# Substitutions in a minibinder against a DUF4259 protein

The target is a DUF4259 domain-containing protein from Actinomycetes, or possibly one domain of it. Its site is an acidic surface of helices and loops.

Target sequence: MSASGVGPFENDSAMDLLDELRGLDEGEVIDALREALSSATEVEPGDYLDRDLGEPAVAASAVALAKIKGRDSVLEAVELLDAVPEIPSSFFSLVVSALSRVLQEDSEAYGLWVDEGRGDEWKAEVERLLDEAREVTQGA

Starting minibinder, 73 residues: QRKRFKYRLRQALEKFIEAQIAFRDALRAFLESEPGSPENEFLRGRLQRARKRLAYSFESFLDAIEEYRRNNQ

Predicted structure:
Amino acid sequence: MSASGVGPFENDSAMDLLDELRGLDEGEVIDALREALSSATEVEPGDYLDRDLGEPAVAASAVALAKIKGRDSVLEAVELLDAVPEIPSSFFSLVVSALSRVLQEDSEAYGLWVDEGRGDEWKAEVERLLDEAREVTQGA
Amino acid sequence: QRKRFKYRLRQALEKFIEAQIAFRDALRAFLESEPGSPENEFLRGRLQRARKRLAYSFESFLDAIEEYRRNNQ
């Protein structure tokens, strides 16, 4: 287990996504974020969601939210400050779908934290992001 | 190319081995717990998750073997 905490960027799979994003042109960044999210949503309910799909989906959500909410300090901390283009609010329906998917019990990322007795911590972090994404989709 | 498929095969094997260890540990812990206790119920859930992880990692390993063989021809 190569996770130092429950935060969206505190695991190796998330860091791998961040490394990928840093190597892309701005036009490619949105497509990479979409792919990370879609990969999680395309795993049918009842099928096993590999942590290598779930963890990047959470990280992609956090990046997209940081951009649309103007959280430059978050983007700077992950070395993406000027790398992420403007993200339309319509993108965030996919974020809502992906985060809802990773919160299901067949999600490996979730289950591993549950097994360590920290499932509620991880769930709270993901739900915080989900709430923010829902606000974006609602125009609030 | 071929190094990518071999690397993926090694990763899949490693995940499968880890899942086997996790399953064995979960099974032992469940069997050692007091039936009907809150601990037993939690460990039953952990065992069920470990079983799913094991099944998935095994299928992923078989897929990686087939992909590797297909790309060595």
């Amino acid at each position: 287990m190569s996770a130092s905490g429950v935060g969206p960027f505190e695991n190796d799979s998330a860091m791998d996504l961040l490394d990928e994003l840093r190597g892309l042109d701005e036009g490619e960044v949105i497509d990479a974020l979409r792919e990370a999210l879609s990969s999680a949503t395309e795993v049918e309910p009842g099928d096993y969601l590999d942590r290598d799909l779930g963890e990047p989906a959470v990280a992609a959500s956090a990046v997209a939210l940081a951009k649309i909410k103007g959280r430059d300090s978050v983007l700077e901390a992950v070395e993406l400050l000027d790398a992420v283009p403007e993200i339309p609010s319509s993108f965030f329906s996919l974020v809502v779908s992906a985060l809802s998917r990773v919160l299901q019990e067949d999600s490996e990322a979730y289950g591993l934290w549950v097994d360590e007795g920290r499932g509620d911590e991880w769930k709270a972090e993901v739900e915080r992001l989900l709430d923010e994404a829902r606000e974006v989709t609602q125009g609030a | 190319q071929r190094k990518r498929f071999k690397y993926r095969l090694r990763q899949a094997l490693e995940k499968f081995i880890e899942a086997q260890i996790a399953f064995r540990d979960a099974l032992r812990a469940f069997l050692e717990s007091e039936p009907g206790s809150p601990e037993n119920e939690f460990l039953r859930g952990r065992l069920q998750r470990a079983r799913k992880r094991l099944a998935y990692s095994f299928e992923s390993f078989l897929d990686a073997i087939e992909e590797y063989r297909r790309n060595n021809q």

The binder initially faces target Y48, D50, D52, E108, G111 and D115, mostly with its second helix. All structures and outcomes here are computed rather than measured, so real binding may differ. Each trial alters the template, meaning the best design so far.

## Trial 1: R49→V

Binder R49, on helix 2, packs against target G111 and D115 and forms a salt bridge with D115. How is predicted binding affected by R49→V?

Negatively, and by a lot. The variant cannot be placed reliably on the target. Valine is short and uncharged, so losing the salt bridge is a likely cause. The template keeps R49.

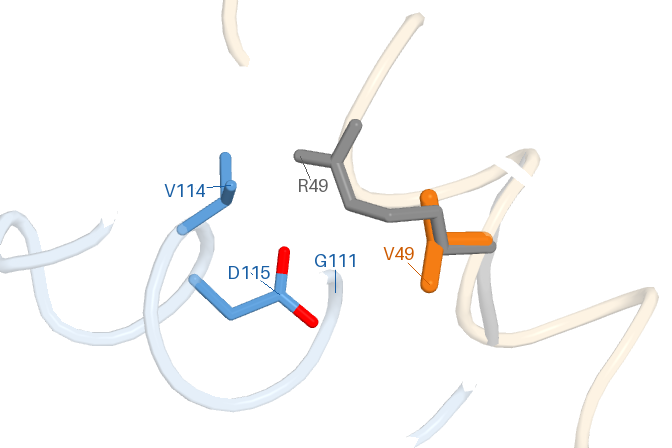
R49→V, with the variant laid onto the template's pose, shows the old side chain in gray, the new in orange and target G111, V114 and D115 in blue. In every panel, a dashed line is a polar contact in that particular model; a bond that most other predictions lack is treated as absent in the text.

## Trial 2: R49→N

The same arginine, partner of target D115, now becomes polar asparagine. Is this variant's predicted binding stronger or weaker?

Much weaker, and again no dependable pose emerges. Polarity alone seems insufficient: asparagine can form hydrogen bonds but lacks arginine's reach and charge. R49 stays.

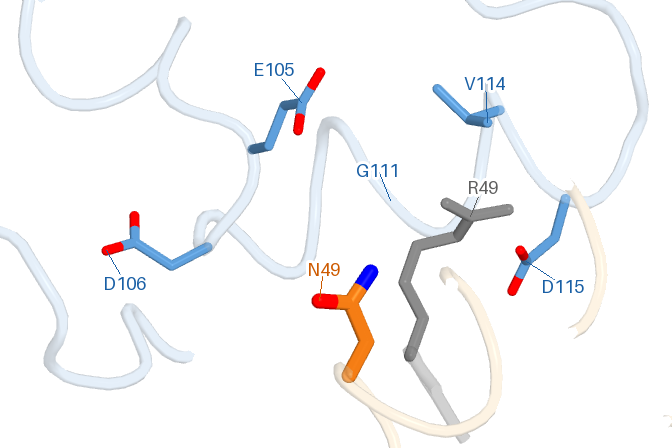
R49→N is shown with target E105, D106, G111, V114 and D115.

## Trial 3: K52→Q

Binder K52, on helix 2, rests against target Y48. How would you characterise the effect of a glutamine here?

Unfavourable: modelled binding suffers. Q52 still touches Y48, but binder Y56 loses its hydrogen bond to target D50. That loss may contribute, as may removing a positive charge near an acidic surface. The template keeps K52.

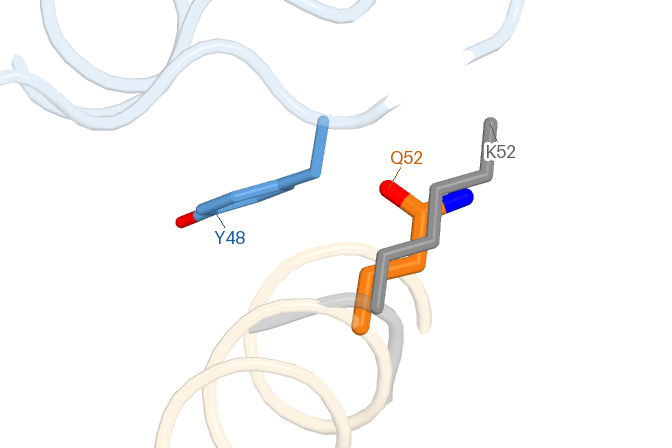
K52→Q is shown beside target Y48.

## Trial 4: Y56→M

Binder Y56, on helix 2, lies against target Y48 and D50 and hydrogen-bonds to D50. How does Y56→M affect predicted binding?

Negatively, and the variant's placement is uncertain. Methionine offers hydrophobic bulk without a flat ring or hydroxyl, both of which probably suit this spot. Y56 stays.

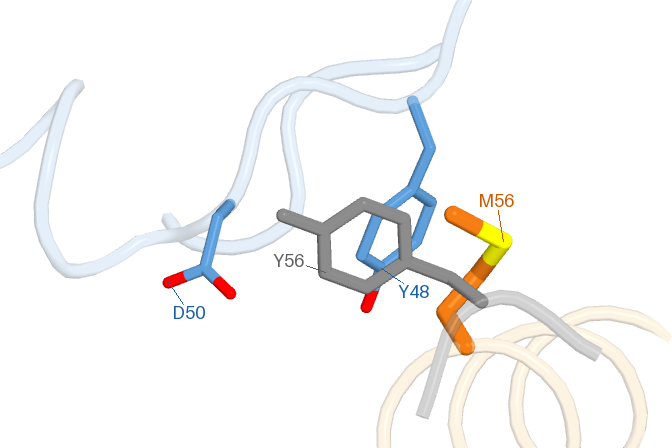
Y56→M is shown with target Y48 and D50.

## Trial 5: F5→Y and S57→Y

Neither F5, in the binder's N-terminal loop, nor S57, on helix 2, touches the target consistently. With tyrosine at both, is binding expected to be stronger or weaker?

Much stronger. Y57 packs against and hydrogen-bonds to target D50 and E108, while Y5 finds no lasting partner. Binder K15 loses its salt bridge to D50, and binder R49 its packing on D115, though it keeps that salt bridge. The contacts suggest that Y57 spans a gap serine cannot, but neither substitution is tested alone. Both enter the template.

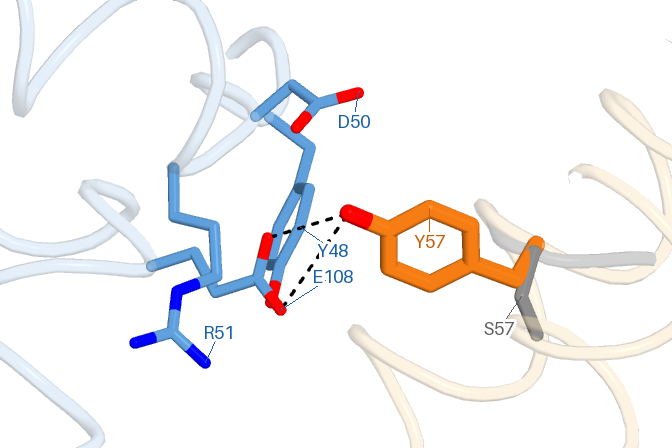
S57→Y is shown with target Y48, D50, R51 and E108.

## Trial 6: R49→L and Y57→Q

Binder R49 now touches target G111 and V114 and pairs with D115, while binder Y57 engages D50 and E108. How would you characterise the effect of leucine and glutamine in their places?

Very unfavourable: predicted binding suffers greatly, with no reliable pose. Leucine cannot form a salt bridge and glutamine has no ring to pack, so either or both could be responsible. Neither is kept.

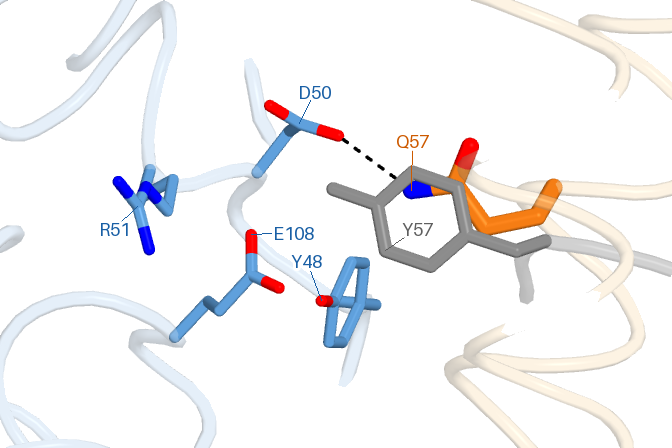
Y57→Q is shown with target Y48, D50, R51 and E108.

## Trial 7: R49→E

This substitution reverses the charge of the binder residue paired with target D115. How is modelled binding affected?

Very negatively, and the binder has no convincing placement. Glutamate probably repels D115. Every replacement tried here removes a long, positive side chain, which suggests that this is what the position needs. R49 stays.

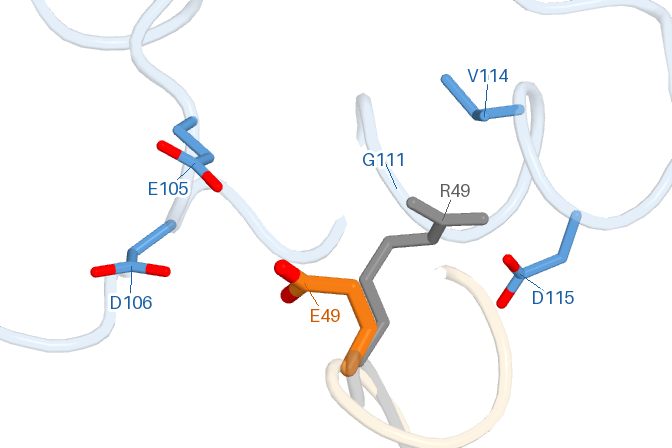
R49→E, laid onto the template's pose, is shown with target E105, D106, G111, V114 and D115.

## Trial 8: Y5→K

Binder Y5, in the N-terminal loop, has no persistent target contact. Which word fits the lysine variant's predicted binding, stronger or weaker?

Stronger. K5 packs against target D50, D52 and L53. Nearby, binder K3 gains contact with target V43, and binder Y7 gains packing and a hydrogen bond with D50. A flexible, positive side chain plausibly draws the loop toward the acidic surface, letting its neighbours engage. K5 joins the template.

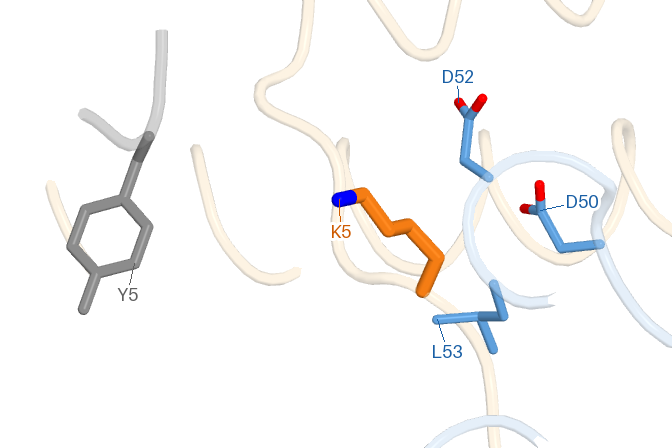
Y5→K, with the old binder laid onto the new pose, is shown with target D50, D52 and L53.

## Trial 9: N71→Q

Binder N71, near the end of helix 2, has no regular partner on the target. How would you characterise the effect of lengthening it to glutamine?

Neutral: computed binding is essentially unaltered. Q71 finds no partner either, as might be expected of a similar amide outside the interface. The template keeps N71.

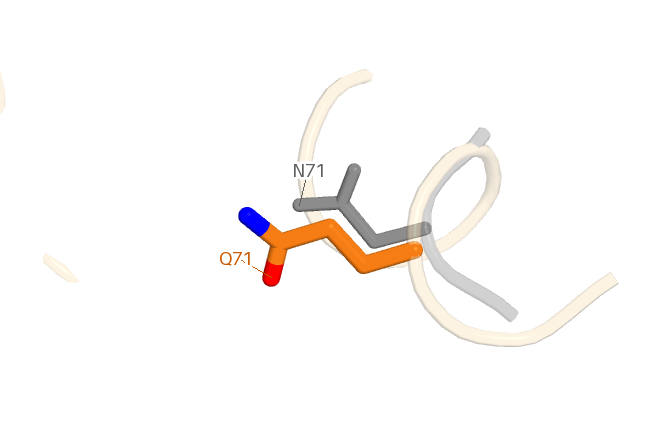
N71→Q is shown with no target residue close enough to draw.

## Trial 10: F30→Y

Binder F30, on helix 1, makes no sustained target contact. How is predicted binding affected by the hydroxyl that F30→Y adds?

It isn't, really. Y30 remains away from the target. Binder R49 loses its packing against target V114, apparently at little cost. F30 stays.

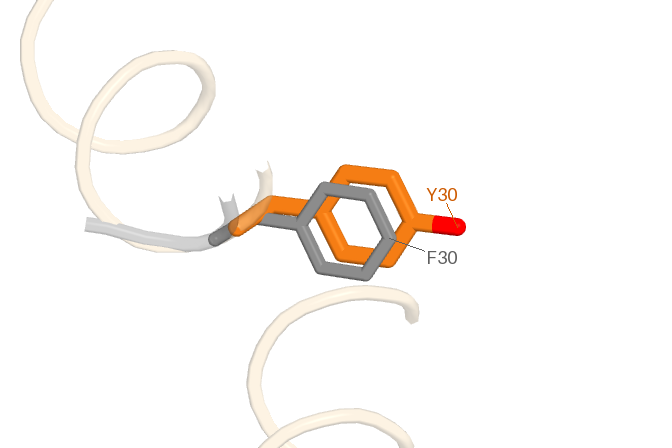
F30→Y is shown with no target residue in drawing range.

## Trial 11: K3→Y and Y7→K

In the binder's loop, K3 touches target E42 and V43, forming a salt bridge with E42, and Y7 packs and hydrogen-bonds with target D50 and D52. Does swapping them make predicted binding stronger or weaker?

Weaker. Neither new residue holds a target contact, and binder K5 loses its packing against D52 and L53. Net charge is unchanged, so side-chain placement seems to matter, although the two substitutions cannot be judged separately. Both are dropped.

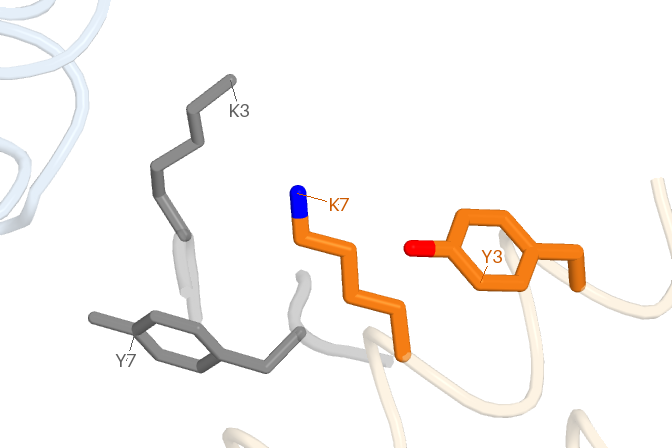
K3→Y and Y7→K are shown with the old binder laid onto the new pose and no target residue close enough to draw.

## Trial 12: R53→V

Binder R53, on helix 2, leans on target Y48 and forms a salt bridge with E108. How would you characterise the effect of valine here?

Strongly unfavourable: modelled binding falls sharply. V53 retains contact with Y48 but cannot pair with E108, and binder F42 loses contact with target V114. The missing salt bridge is the likeliest explanation. The template keeps R53.

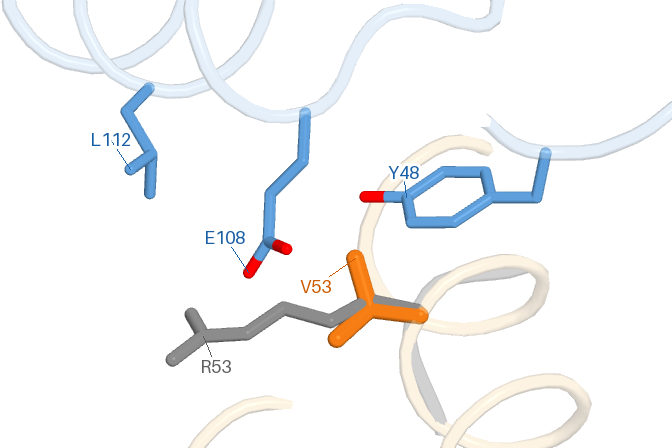
R53→V is shown with target Y48, E108 and L112.

## Trial 13: R8→T

Binder R8 sits in the N-terminal loop without a stable target contact. How does R8→T affect expected binding?

Hardly at all. T8 also stays unengaged, and a new salt bridge between binder K52 and target E105 brings no clear benefit. A positive charge without a partner appears dispensable here. The template is unchanged.

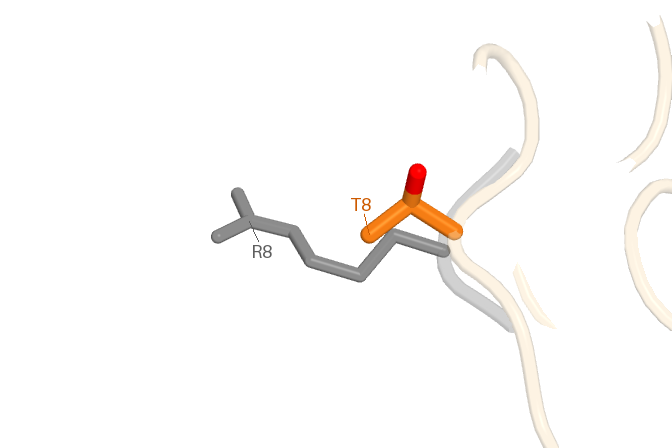
R8→T is shown with no target residue near enough to draw.

## Trial 14: K15→Y and K52→E

Binder K15, on helix 1, forms a salt bridge with target D52. Binder K52 now touches target Y48 and D106 and forms a salt bridge with D106. With both substitutions, is predicted binding stronger or weaker?

Weaker. Y15 hydrogen-bonds to target D52 and E52 still touches Y48, but the salt bridges disappear. Binder Y57 also loses packing against D50, and binder R53 comes close to the like charge of target R51. Poorer charge matching probably contributes, though each substitution's share is unknown. Both lysines stay.

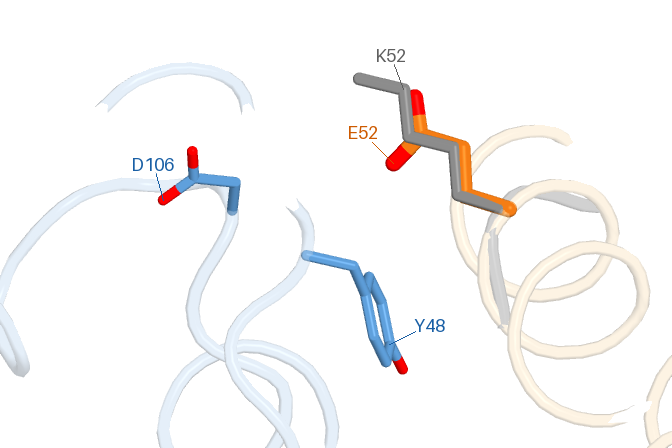
K52→E is shown with target Y48 and D106.

## Trial 15: I65→L

Binder I65, on helix 2, has no consistent target contact. How would you characterise the effect of its isomer, leucine?

Neutral: predicted binding is about the same. L65 likewise stays off the target, and the similar side chain presumably leaves the helix undisturbed. I65 stays.

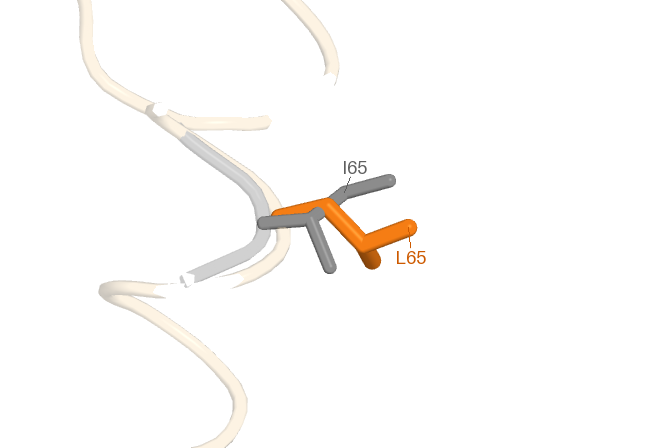
I65→L is shown with no target residue in drawing range.

## Trial 16: R53→W

Binder R53, which touches target Y48 and pairs with E108, becomes a large aromatic residue. How is computed binding affected?

Very negatively. W53 packs against target Y48, D50 and E108, but the salt bridge is gone and binder R49 loses contact with G111. Together with the valine result, this suggests that packing, whether by a small or a large side chain, cannot replace the charge. R53 stays.

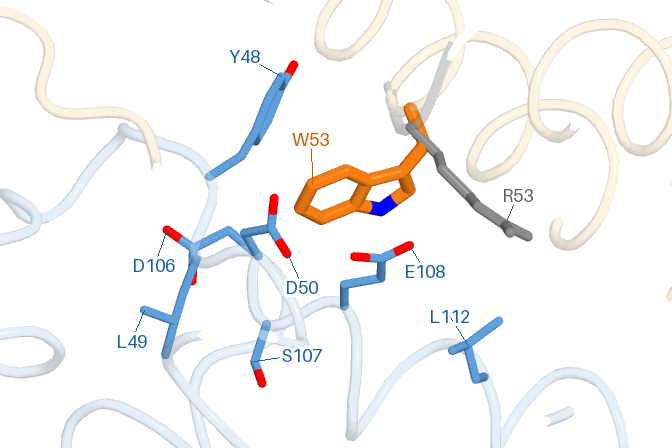
R53→W is shown among target residues including Y48, D50, D106 and E108.

## Trial 17: Y56→S

Binder Y56 still rests on target Y48 and D50 and hydrogen-bonds to D50. Serine keeps a hydroxyl on a smaller side chain. Is predicted binding stronger or weaker?

Weaker. S56 touches only Y48. Elsewhere, binder Y57 loses its hydrogen bond to D50, and binder K3 and R49 lose contact with target V43 and G111, respectively. Since methionine also fares worse, the ring probably both packs and holds the hydroxyl within reach of D50. Y56 stays.

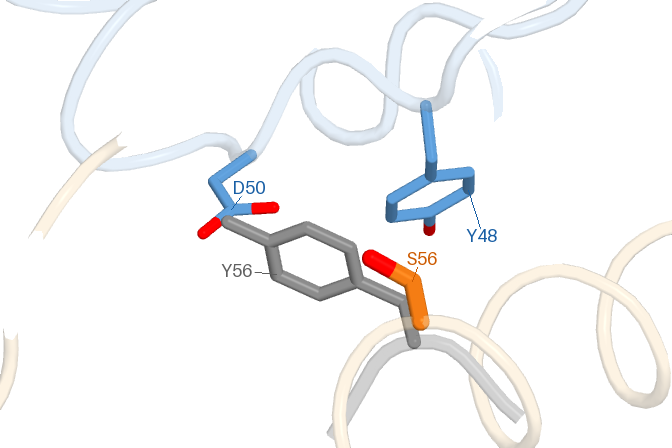
Y56→S is shown with target Y48 and D50.

## What this target wants from a binder

The best design comes from trial 8 and carries F5→K, by way of tyrosine, and S57→Y. It is predicted to bind far better than the start, with a confidently modelled interface.

Final sequence: QRKRKKYRLRQALEKFIEAQIAFRDALRAFLESEPGSPENEFLRGRLQRARKRLAYYFESFLDAIEEYRRNNQ

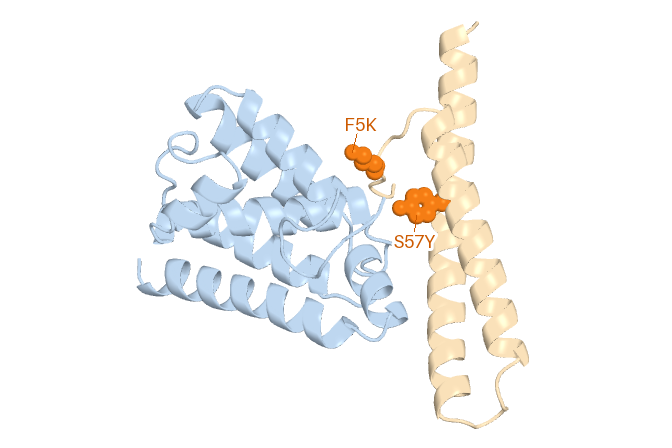
The final complex shows the target in pale blue, the binder in pale orange and the substituted side chains K5 and Y57 as orange spheres.

The predictions favour long, positive side chains placed opposite particular carboxylates. Binder R49 and R53, paired with target D115 and E108, are the least tolerant of replacement. Binder K15 and K52 add salt bridges to target D52 and D106. Tyrosines are favoured at binder positions 56 and 57, where they combine ring packing with hydrogen bonds around target D50.

The binder's loop extends the modelled interface, with K3 at target E42 and V43, and K5 and Y7 at D50 and D52. Binder R2 pairs with target D47, and F42 and R46 pack against D115, but these positions are untested.

The predictions argue against neutralising or reversing the paired charges, removing the interface tyrosines, or swapping K3 and Y7. The substitutions tried away from the interface, at binder positions 8, 30, 65 and 71, make little predicted difference.